# Mutating a nanobody against a cotton Copia-like protein

A tryptophan on a helix is the landmark of this site on the Retrotransposon Copia-like N-terminal domain-containing protein from Gossypium stocksii. All structures and binding effects described here were computed, and none were measured.

Target sequence: MTVKLDEKSFFQWQQHVRLIVEGSKLLGFLDGTLPTPSRFVAAPDGTLTSNPDASMFVQQDKLLVSWLLSTISTSLLSCFTIAKTAYDVWTIVNWLFAASTSTKVSRVRHELHSVQKGEVSV

Starting nanobody (VHH): QVQLVESGGGVVQPGRSLRLSCAASGSTSGIQLMGWYRQAPGKQRELVASILTKSGSTNYADSVKGRFTISRDNSKNTMYLQMNSLKPEDTAVYYCYAFSNDDDPDEDSGAENYWGQGTQVTVSS

Here is the predicted structure of the unmutated complex.
Amino acid sequence: MTVKLDEKSFFQWQQHVRLIVEGSKLLGFLDGTLPTPSRFVAAPDGTLTSNPDASMFVQQDKLLVSWLLSTISTSLLSCFTIAKTAYDVWTIVNWLFAASTSTKVSRVRHELHSVQKGEVSV
Amino acid sequence: QVQLVESGGGVVQPGRSLRLSCAASGSTSGIQLMGWYRQAPGKQRELVASILTKSGSTNYADSVKGRFTISRDNSKNTMYLQMNSLKPEDTAVYYCYAFSNDDDPDEDSGAENYWGQGTQVTVSS
């Protein structure tokens, strides 16, 4: 791993991760566009049986989570204890780094008591 | 694009409960995380609780664990904070918060933070 996520490396880390997951067709786990398979499917007799696609989905998601967490600096790992899925990890990362920048912009807009879109100052 | 309206604040005695509500309206489909922040006089705004909208996973500040519960009604785009066993140190203005992200590969992050106007919670005898 050439880039680990820390305060200085977010954009490089994000670009690196995005390229890997796009090349591996895993982006849908990160952005939430890949539908989660049903846990059960109907057998020919009408009874419900376990859906192997759901097991495969969970296995792939867990591997992606494990890999993503391995790319995160030790100092930040405590922020990810609540993450259950790759989508959760991706959401938390974007929140941590965007909130820092966006909090400044939102705080300034709030203090001025005017509606001003963040893209004006960004 | 997202408007957040809080309600449920007030004055209560120590040991009592309050339930805060936050209704989100507008372009809410991109909201990935919602939460509550609070700001006591003379202090910086701090995160109290958050919820990931897809998985439902929750996070709490240590000072409120076991007393506060964040929840969300997906059908109404409404988030709640149940505050039990309130203490004087919980006195603050509570702000509803939403994080939205448009993951457009052709642009920089489309992340936006949205804040409500705040609701006062006062815990005193």

Numbering runs sequentially along each chain, not by an antibody scheme. That tryptophan, target W95, lay against binder L33 in CDR1, L47 in the framework, and Y97 and F99 in CDR3. In CDR2, binder L52 rested on target I82, D88 and I92, while K54, S55 and S57 supplied hydrogen bonds. Binder D103 formed a salt bridge with target R18 but also sat near the like-charged target D31.

## 1. K54R and S109Q

The first design examined K54R with S109Q. Binder K54 had hydrogen-bonded to the backbone of target G32 and leaned on Y87, while S109 in CDR3 had no lasting contact. Predicted binding was diminished.

No reliable pose emerged, so contacts could not explain the loss. The starting design remained the running best.

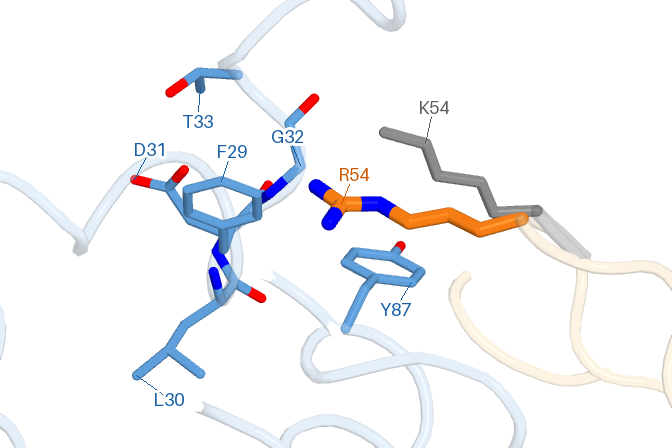
K54R overlaid on the earlier pose near target G32 and Y87, with the old side chain gray, the new one orange and target residues blue. Dashes in these pictures mark polar contacts in a single prediction; the text goes by what most predictions agree on, which may be fewer bonds.

## 2. S57R and F99Y

S57R replaced a serine bonded to the backbone of target I82, and F99Y altered a ring lying on target N94, W95 and A98. This binder was predicted to underperform the running best.

Its placement was uncertain. Arginine may have crowded the backbone contact, or the added hydroxyl may have suited the largely nonpolar patch poorly.

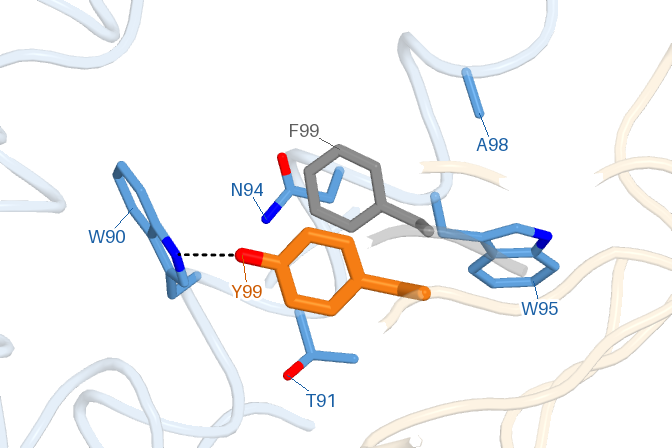
F99Y beside target N94, W95 and A98.

## 3. S109Q and A111N

Both mutations lay in CDR3, where S109 had no steady partner and A111 only grazed target A98 and S102. The short version of the prediction: likely better binding.

The pose shifted, yet Q109 found no steady partner either and N111 only brushed target N94, leaving the gain unexplained by contacts. Both mutations were carried forward.

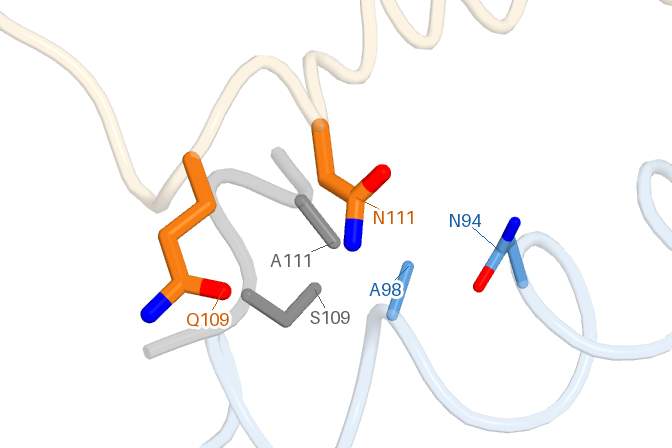
A111N and S109Q with target N94 and A98.

## 4. L33I and N101I

Binder L33 had rested on target W95, and N101 in CDR3 had skimmed W90 and N94. Placing isoleucine at both positions in the binding region strongly disfavored predicted binding.

There was no dependable pose. Isoleucine branches closer to the backbone than leucine, which may have spoiled the fit against W95, though neither mutation was tested alone.

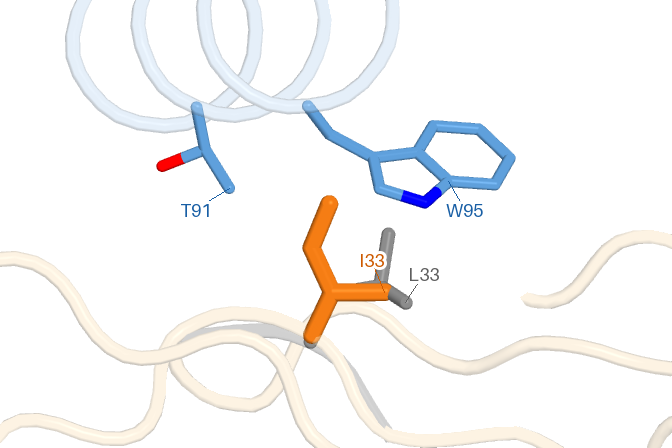
L33I overlaid on the earlier pose near target T91 and W95.

## 5. S57R, N101E and D108P

Binder S57 had bonded to and packed against target I82, N101 had lightly touched W90 and N94, and D108 had no stable contact. After these three mutations, the computed affinity was far lower.

The binder could not be placed with confidence. This second loss involving S57R suggested limited room beside I82, but the relocated negative charge or a proline constraining CDR3 could also have contributed.

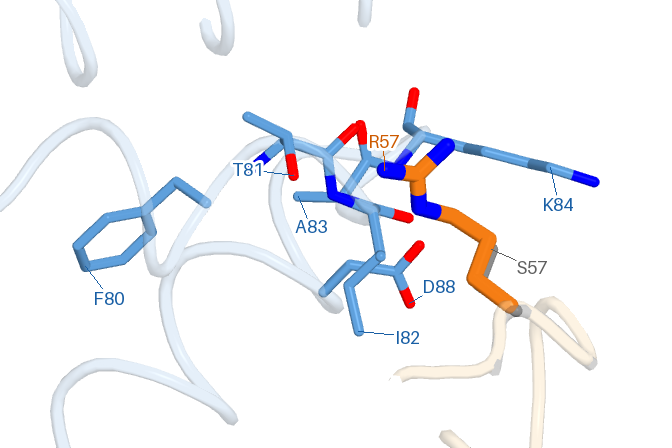
S57R overlaid on the earlier pose near target I82, K84 and D88.

## 6. Q32A and N101I

This design examined Q32A with N101I. Binder Q32 in CDR1 had hydrogen-bonded to and lain against target Y87 and T91, while N101 scarcely reached W90 and N94. Predicted binding was enhanced, and both mutations joined the running best.

A32 still touched Y87 and T91, and I101 settled on T91 and N94. In the shifted pose, binder L52 gained contact with target T91, S55 met K84 and K54 regained its bond to G32, while N59 left I82. Closer nonpolar packing around T91 plausibly outweighed the lost glutamine bonds. The result also pointed to L33I as the likelier problem in design 4.

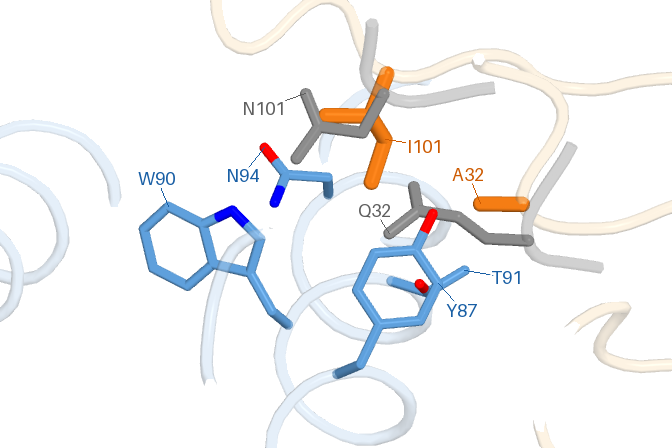
Q32A and N101I with target Y87, W90, T91 and N94.

## 7. S57G and D103Y

S57G removed the side chain bonded to target I82. D103Y replaced an aspartate that still sat near target D31 but no longer paired with R18. The binder was predicted to roughly match the running best, and it was not kept.

As the pose moved, Y103 lay against D31, and both Y103 and Q109 hydrogen-bonded to target W90. G57 hardly reached I82. A gain in CDR3 may have cancelled a loss in CDR2.

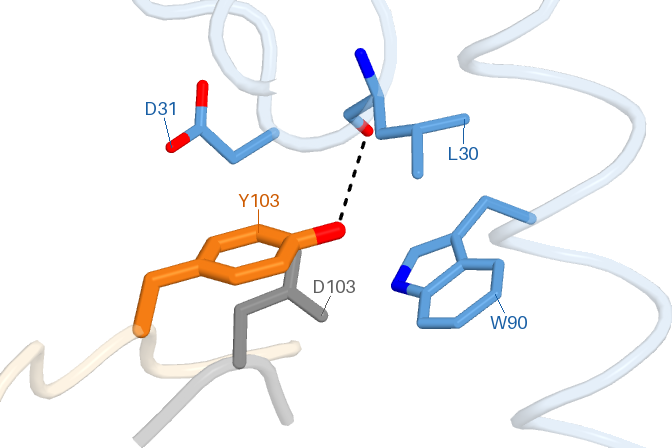
D103Y beside target L30, D31 and W90.

## 8. A32Y, D103F and Q109S

In the running best, A32 touched target Y87 and T91, D103 lay near D31, and Q109 hydrogen-bonded to Q14 and N94. In short, the prediction for this trio was likely far worse binding.

No trustworthy pose was found. Tyrosine may have been too bulky at position 32, and serine was probably too short to keep the bonds of Q109.

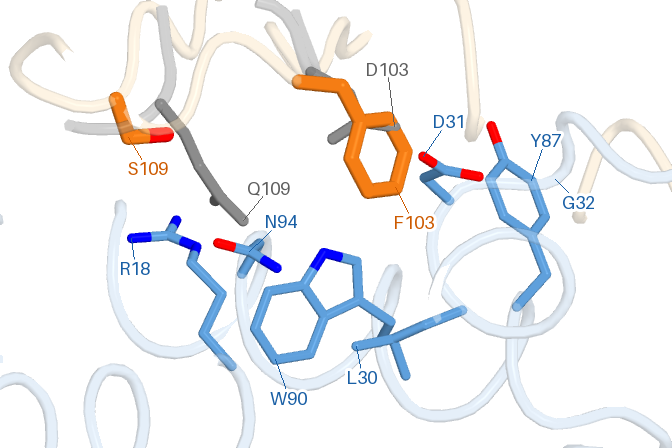
D103F and Q109S overlaid on the earlier pose near target R18, D31, W90 and N94.

## 9. L52Y, Y97R and F99M

Binder L52 had contacted target I82, D88, T91 and I92. Y97 had packed against and hydrogen-bonded to target W95, and F99 had covered N94, W95 and A98. These mutations within the binding region heavily disfavored modelled binding.

The pose was unresolved. Removing two aromatic rings from W95 while enlarging a well-surrounded leucine probably disrupted the hydrophobic center of the interface.

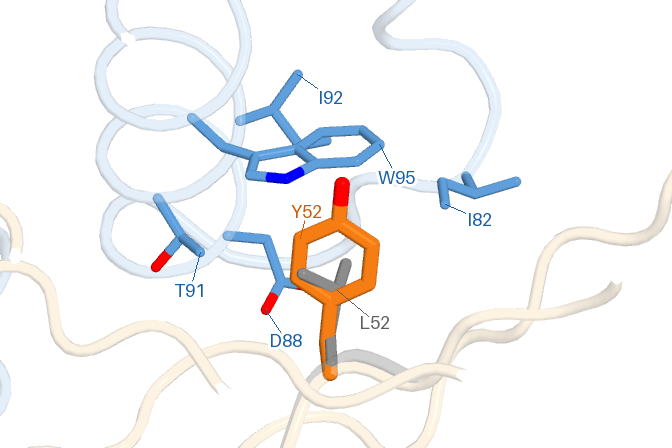
L52Y overlaid on the earlier pose among target I82, D88, T91 and I92.

## 10. K54Q and N113Y

Binder K54 had bonded to the target G32 backbone and leaned on Y87, whereas N113 in CDR3 had no regular partner. After K54Q and N113Y, the predicted affinity was far lower.

Q54 kept Y87 but lost G32. Y113 hydrogen-bonded to target W95 and packed against it and A98, but the pose shifted: binder L47 left W95, Y97 lost its bond to W95, and Q109 lost its bond to N94. The new contacts may have displaced more valuable ones.

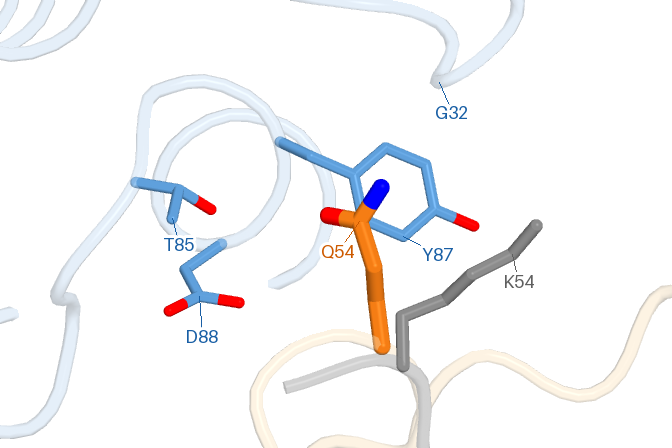
K54Q near target G32 and Y87, with the old binder overlaid on the new pose.

## 11. F99Y and D103A

Here F99Y was examined with D103A, changing the ring on target N94, W95 and A98 and the acid near target D31. Computed binding was diminished.

Y99 bonded to the N94 backbone and stayed on N94 and W95, but lost A98. A103 made no lasting contact, and the shifted pose cost Q109 its bond to N94. Both designs containing F99Y had now fared worse, suggesting that this patch preferred a ring without a hydroxyl.

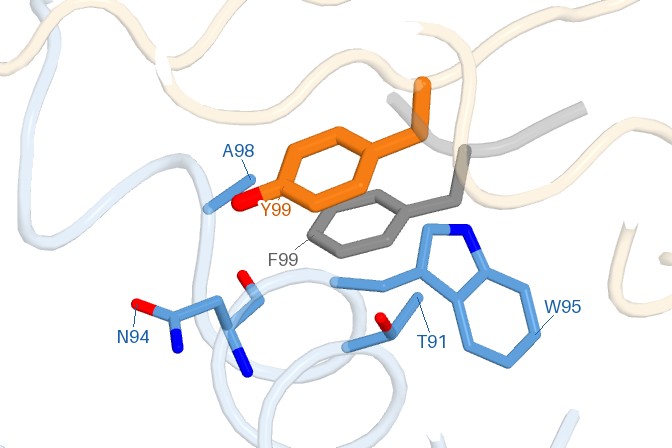
F99Y with target T91, N94, W95 and A98.

## 12. Y97F and F99L

Y97F removed the hydroxyl from a residue hydrogen-bonded to target W95, and F99L removed the ring spanning N94, W95 and A98. The binder was predicted to fall far short of the running best.

It had no convincing pose. Both replacements were hydrophobic, so W95 seemed to need something more specific: the hydrogen bond, the broad aromatic face, or both.

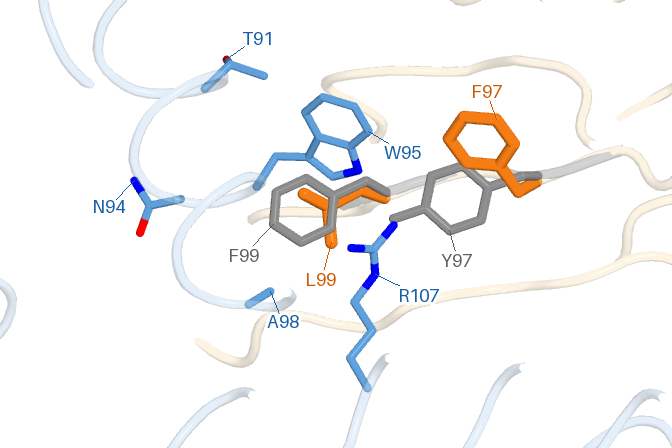
F99L and Y97F overlaid on the earlier pose near target N94, W95 and A98.

## 13. L52G and E107Y

Binder L52 had nestled among target I82, D88, T91 and I92, while E107 in CDR3 had no persistent contact. The prediction in brief: likely much worse binding.

No pose could be trusted. Glycine probably left a hollow against the two target isoleucines and loosened CDR2, although an effect of E107Y could not be excluded.

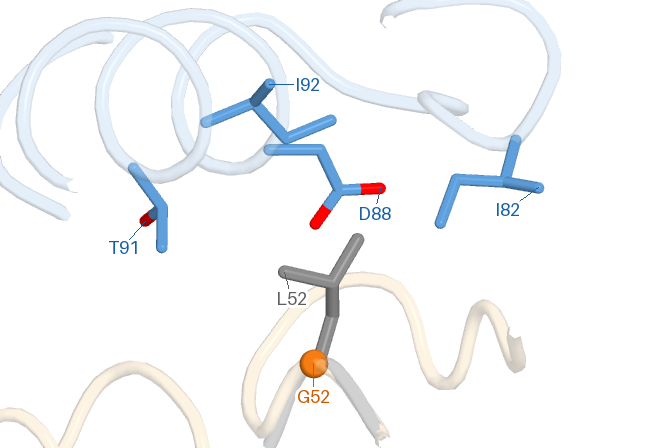
L52G overlaid on the earlier pose among target I82, D88, T91 and I92.

## 14. L33F and Y97S

Binder L33 and Y97 had both pressed against target W95, with Y97 adding a hydrogen bond. L33F and Y97S in this part of the binding region strongly disfavored predicted binding.

The binder's position was left uncertain. A larger side chain on one side of the tryptophan apparently could not make up for a smaller one on another, and may itself have caused crowding.

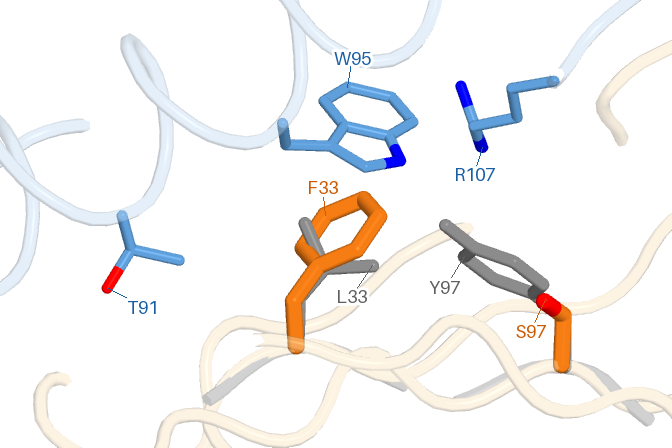
L33F and Y97S overlaid on the earlier pose near target T91, W95 and R107.

## 15. K54I and D103L

Two charged binder residues became hydrophobic: K54, which contacted target G32 and Y87, and D103, which neighbored target D31. After K54I and D103L, the expected affinity was far lower.

There was no reliable pose to inspect. An isoleucine side chain cannot donate a hydrogen bond to G32, a bond also lost in design 10. Any relief of charge repulsion at position 103 seemed insufficient to compensate.

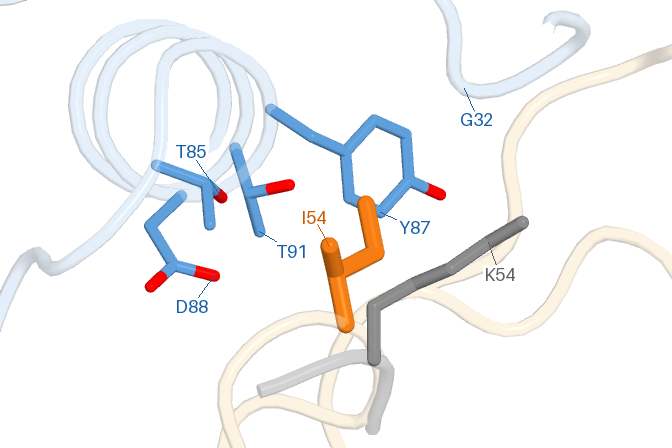
K54I overlaid on the earlier pose near target G32, Y87 and D88.

## 16. K54R and Q109D

This design examined K54R with Q109D. Binder K54 had engaged target G32 and Y87, and Q109 had bonded to target Q14 and N94. Predicted binding was essentially unaffected, and the running best stood.

In a shifted pose, R54 kept the backbone bond and lay against both G32 and Y87, while D109 had no steady partner. Arginine therefore appeared acceptable in this background, leaving the loss in design 1 unexplained. Its extra packing may have offset the missing Q109 bonds.

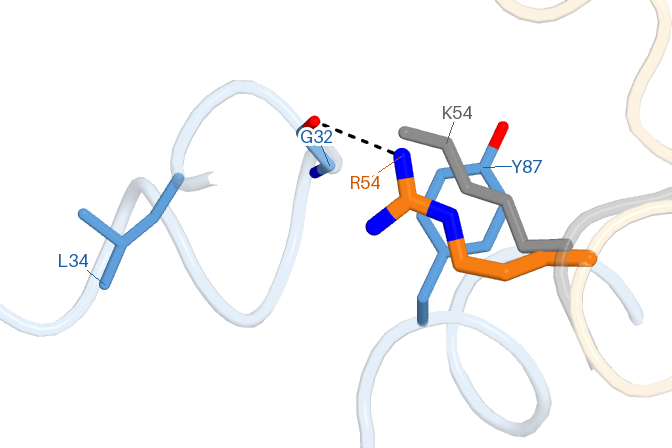
K54R beside target G32, L34 and Y87.

## 17. K54R, D103Y and E107G

Binder K54 had held the target G32 backbone and touched Y87, D103 had faced target D31, and E107 had no settled contact. With all three mutations, the binder was predicted to outbind the running best, and it took that place.

R54 again bonded to G32 and packed against G32 and Y87. Y103 rested on D31 and hydrogen-bonded to target W90, and the G107 backbone bonded to target R18. As the pose shifted, binder Q109 gained a bond to W90 and I101 lost T91. Tyrosine plausibly turned a repulsion into useful contact, this time with S57 intact, and glycine may have let the loop approach R18. No single mutation could be given the credit.

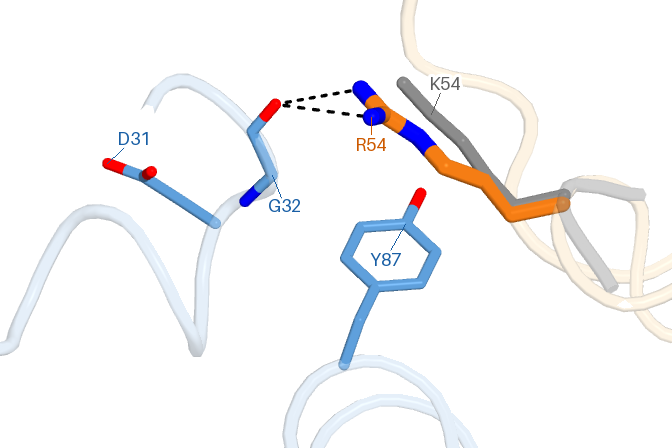
K54R near target D31, G32 and Y87, with the old binder overlaid on the new pose.

## The overall best design

Design 17 was the overall best, carrying Q32A, K54R, N101I, D103Y, E107G, S109Q and A111N. It was predicted to bind far better than the start, with moderate confidence in the modelled interface.

Final sequence: QVQLVESGGGVVQPGRSLRLSCAASGSTSGIALMGWYRQAPGKQRELVASILTRSGSTNYADSVKGRFTISRDNSKNTMYLQMNSLKPEDTAVYYCYAFSIDYDPDGDQGNENYWGQGTQVTVSS

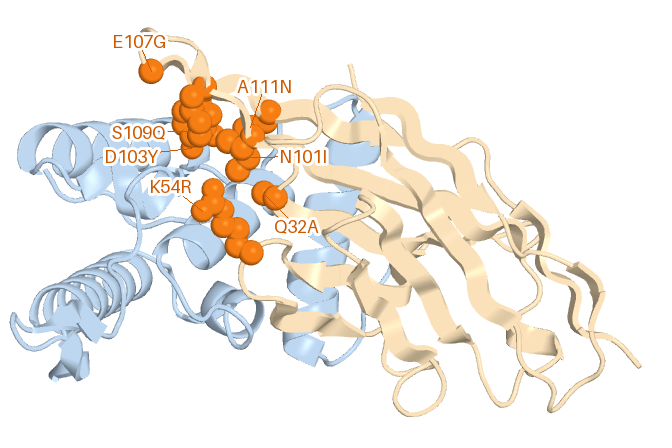
The whole final complex, with the target pale blue, the binder pale orange and side chains that differ from the start as orange spheres.

## What this target wants from a binder

The predictions favored surrounding target W95 with binder L33, L47, Y97 and F99, and keeping L52 against target I82 and I92. Around this hydrophobic center, they favored a small residue at binder position 32 and a nonpolar one at 101. In CDR2, they favored a long, positively charged donor at 54 for the target G32 backbone, with serines retained at 55 and 57 to bond to target D88 and I82.

In CDR3, the favored combination placed tyrosine at 103 against target D31 and W90, glycine at 107 by R18, and neutral amides at 109 and 111. Both amides bonded to target N94, and Q109 also reached R18 and W90.

Because mutations always came in groups, these preferences are inferences. Still, every design that altered binder position 33, 52, 97 or 99 was predicted to bind worse, even with conservative replacements. The predictions also argued against bulky residues at 32 or 57, and against any side chain at 54 that gives up the backbone hydrogen bond.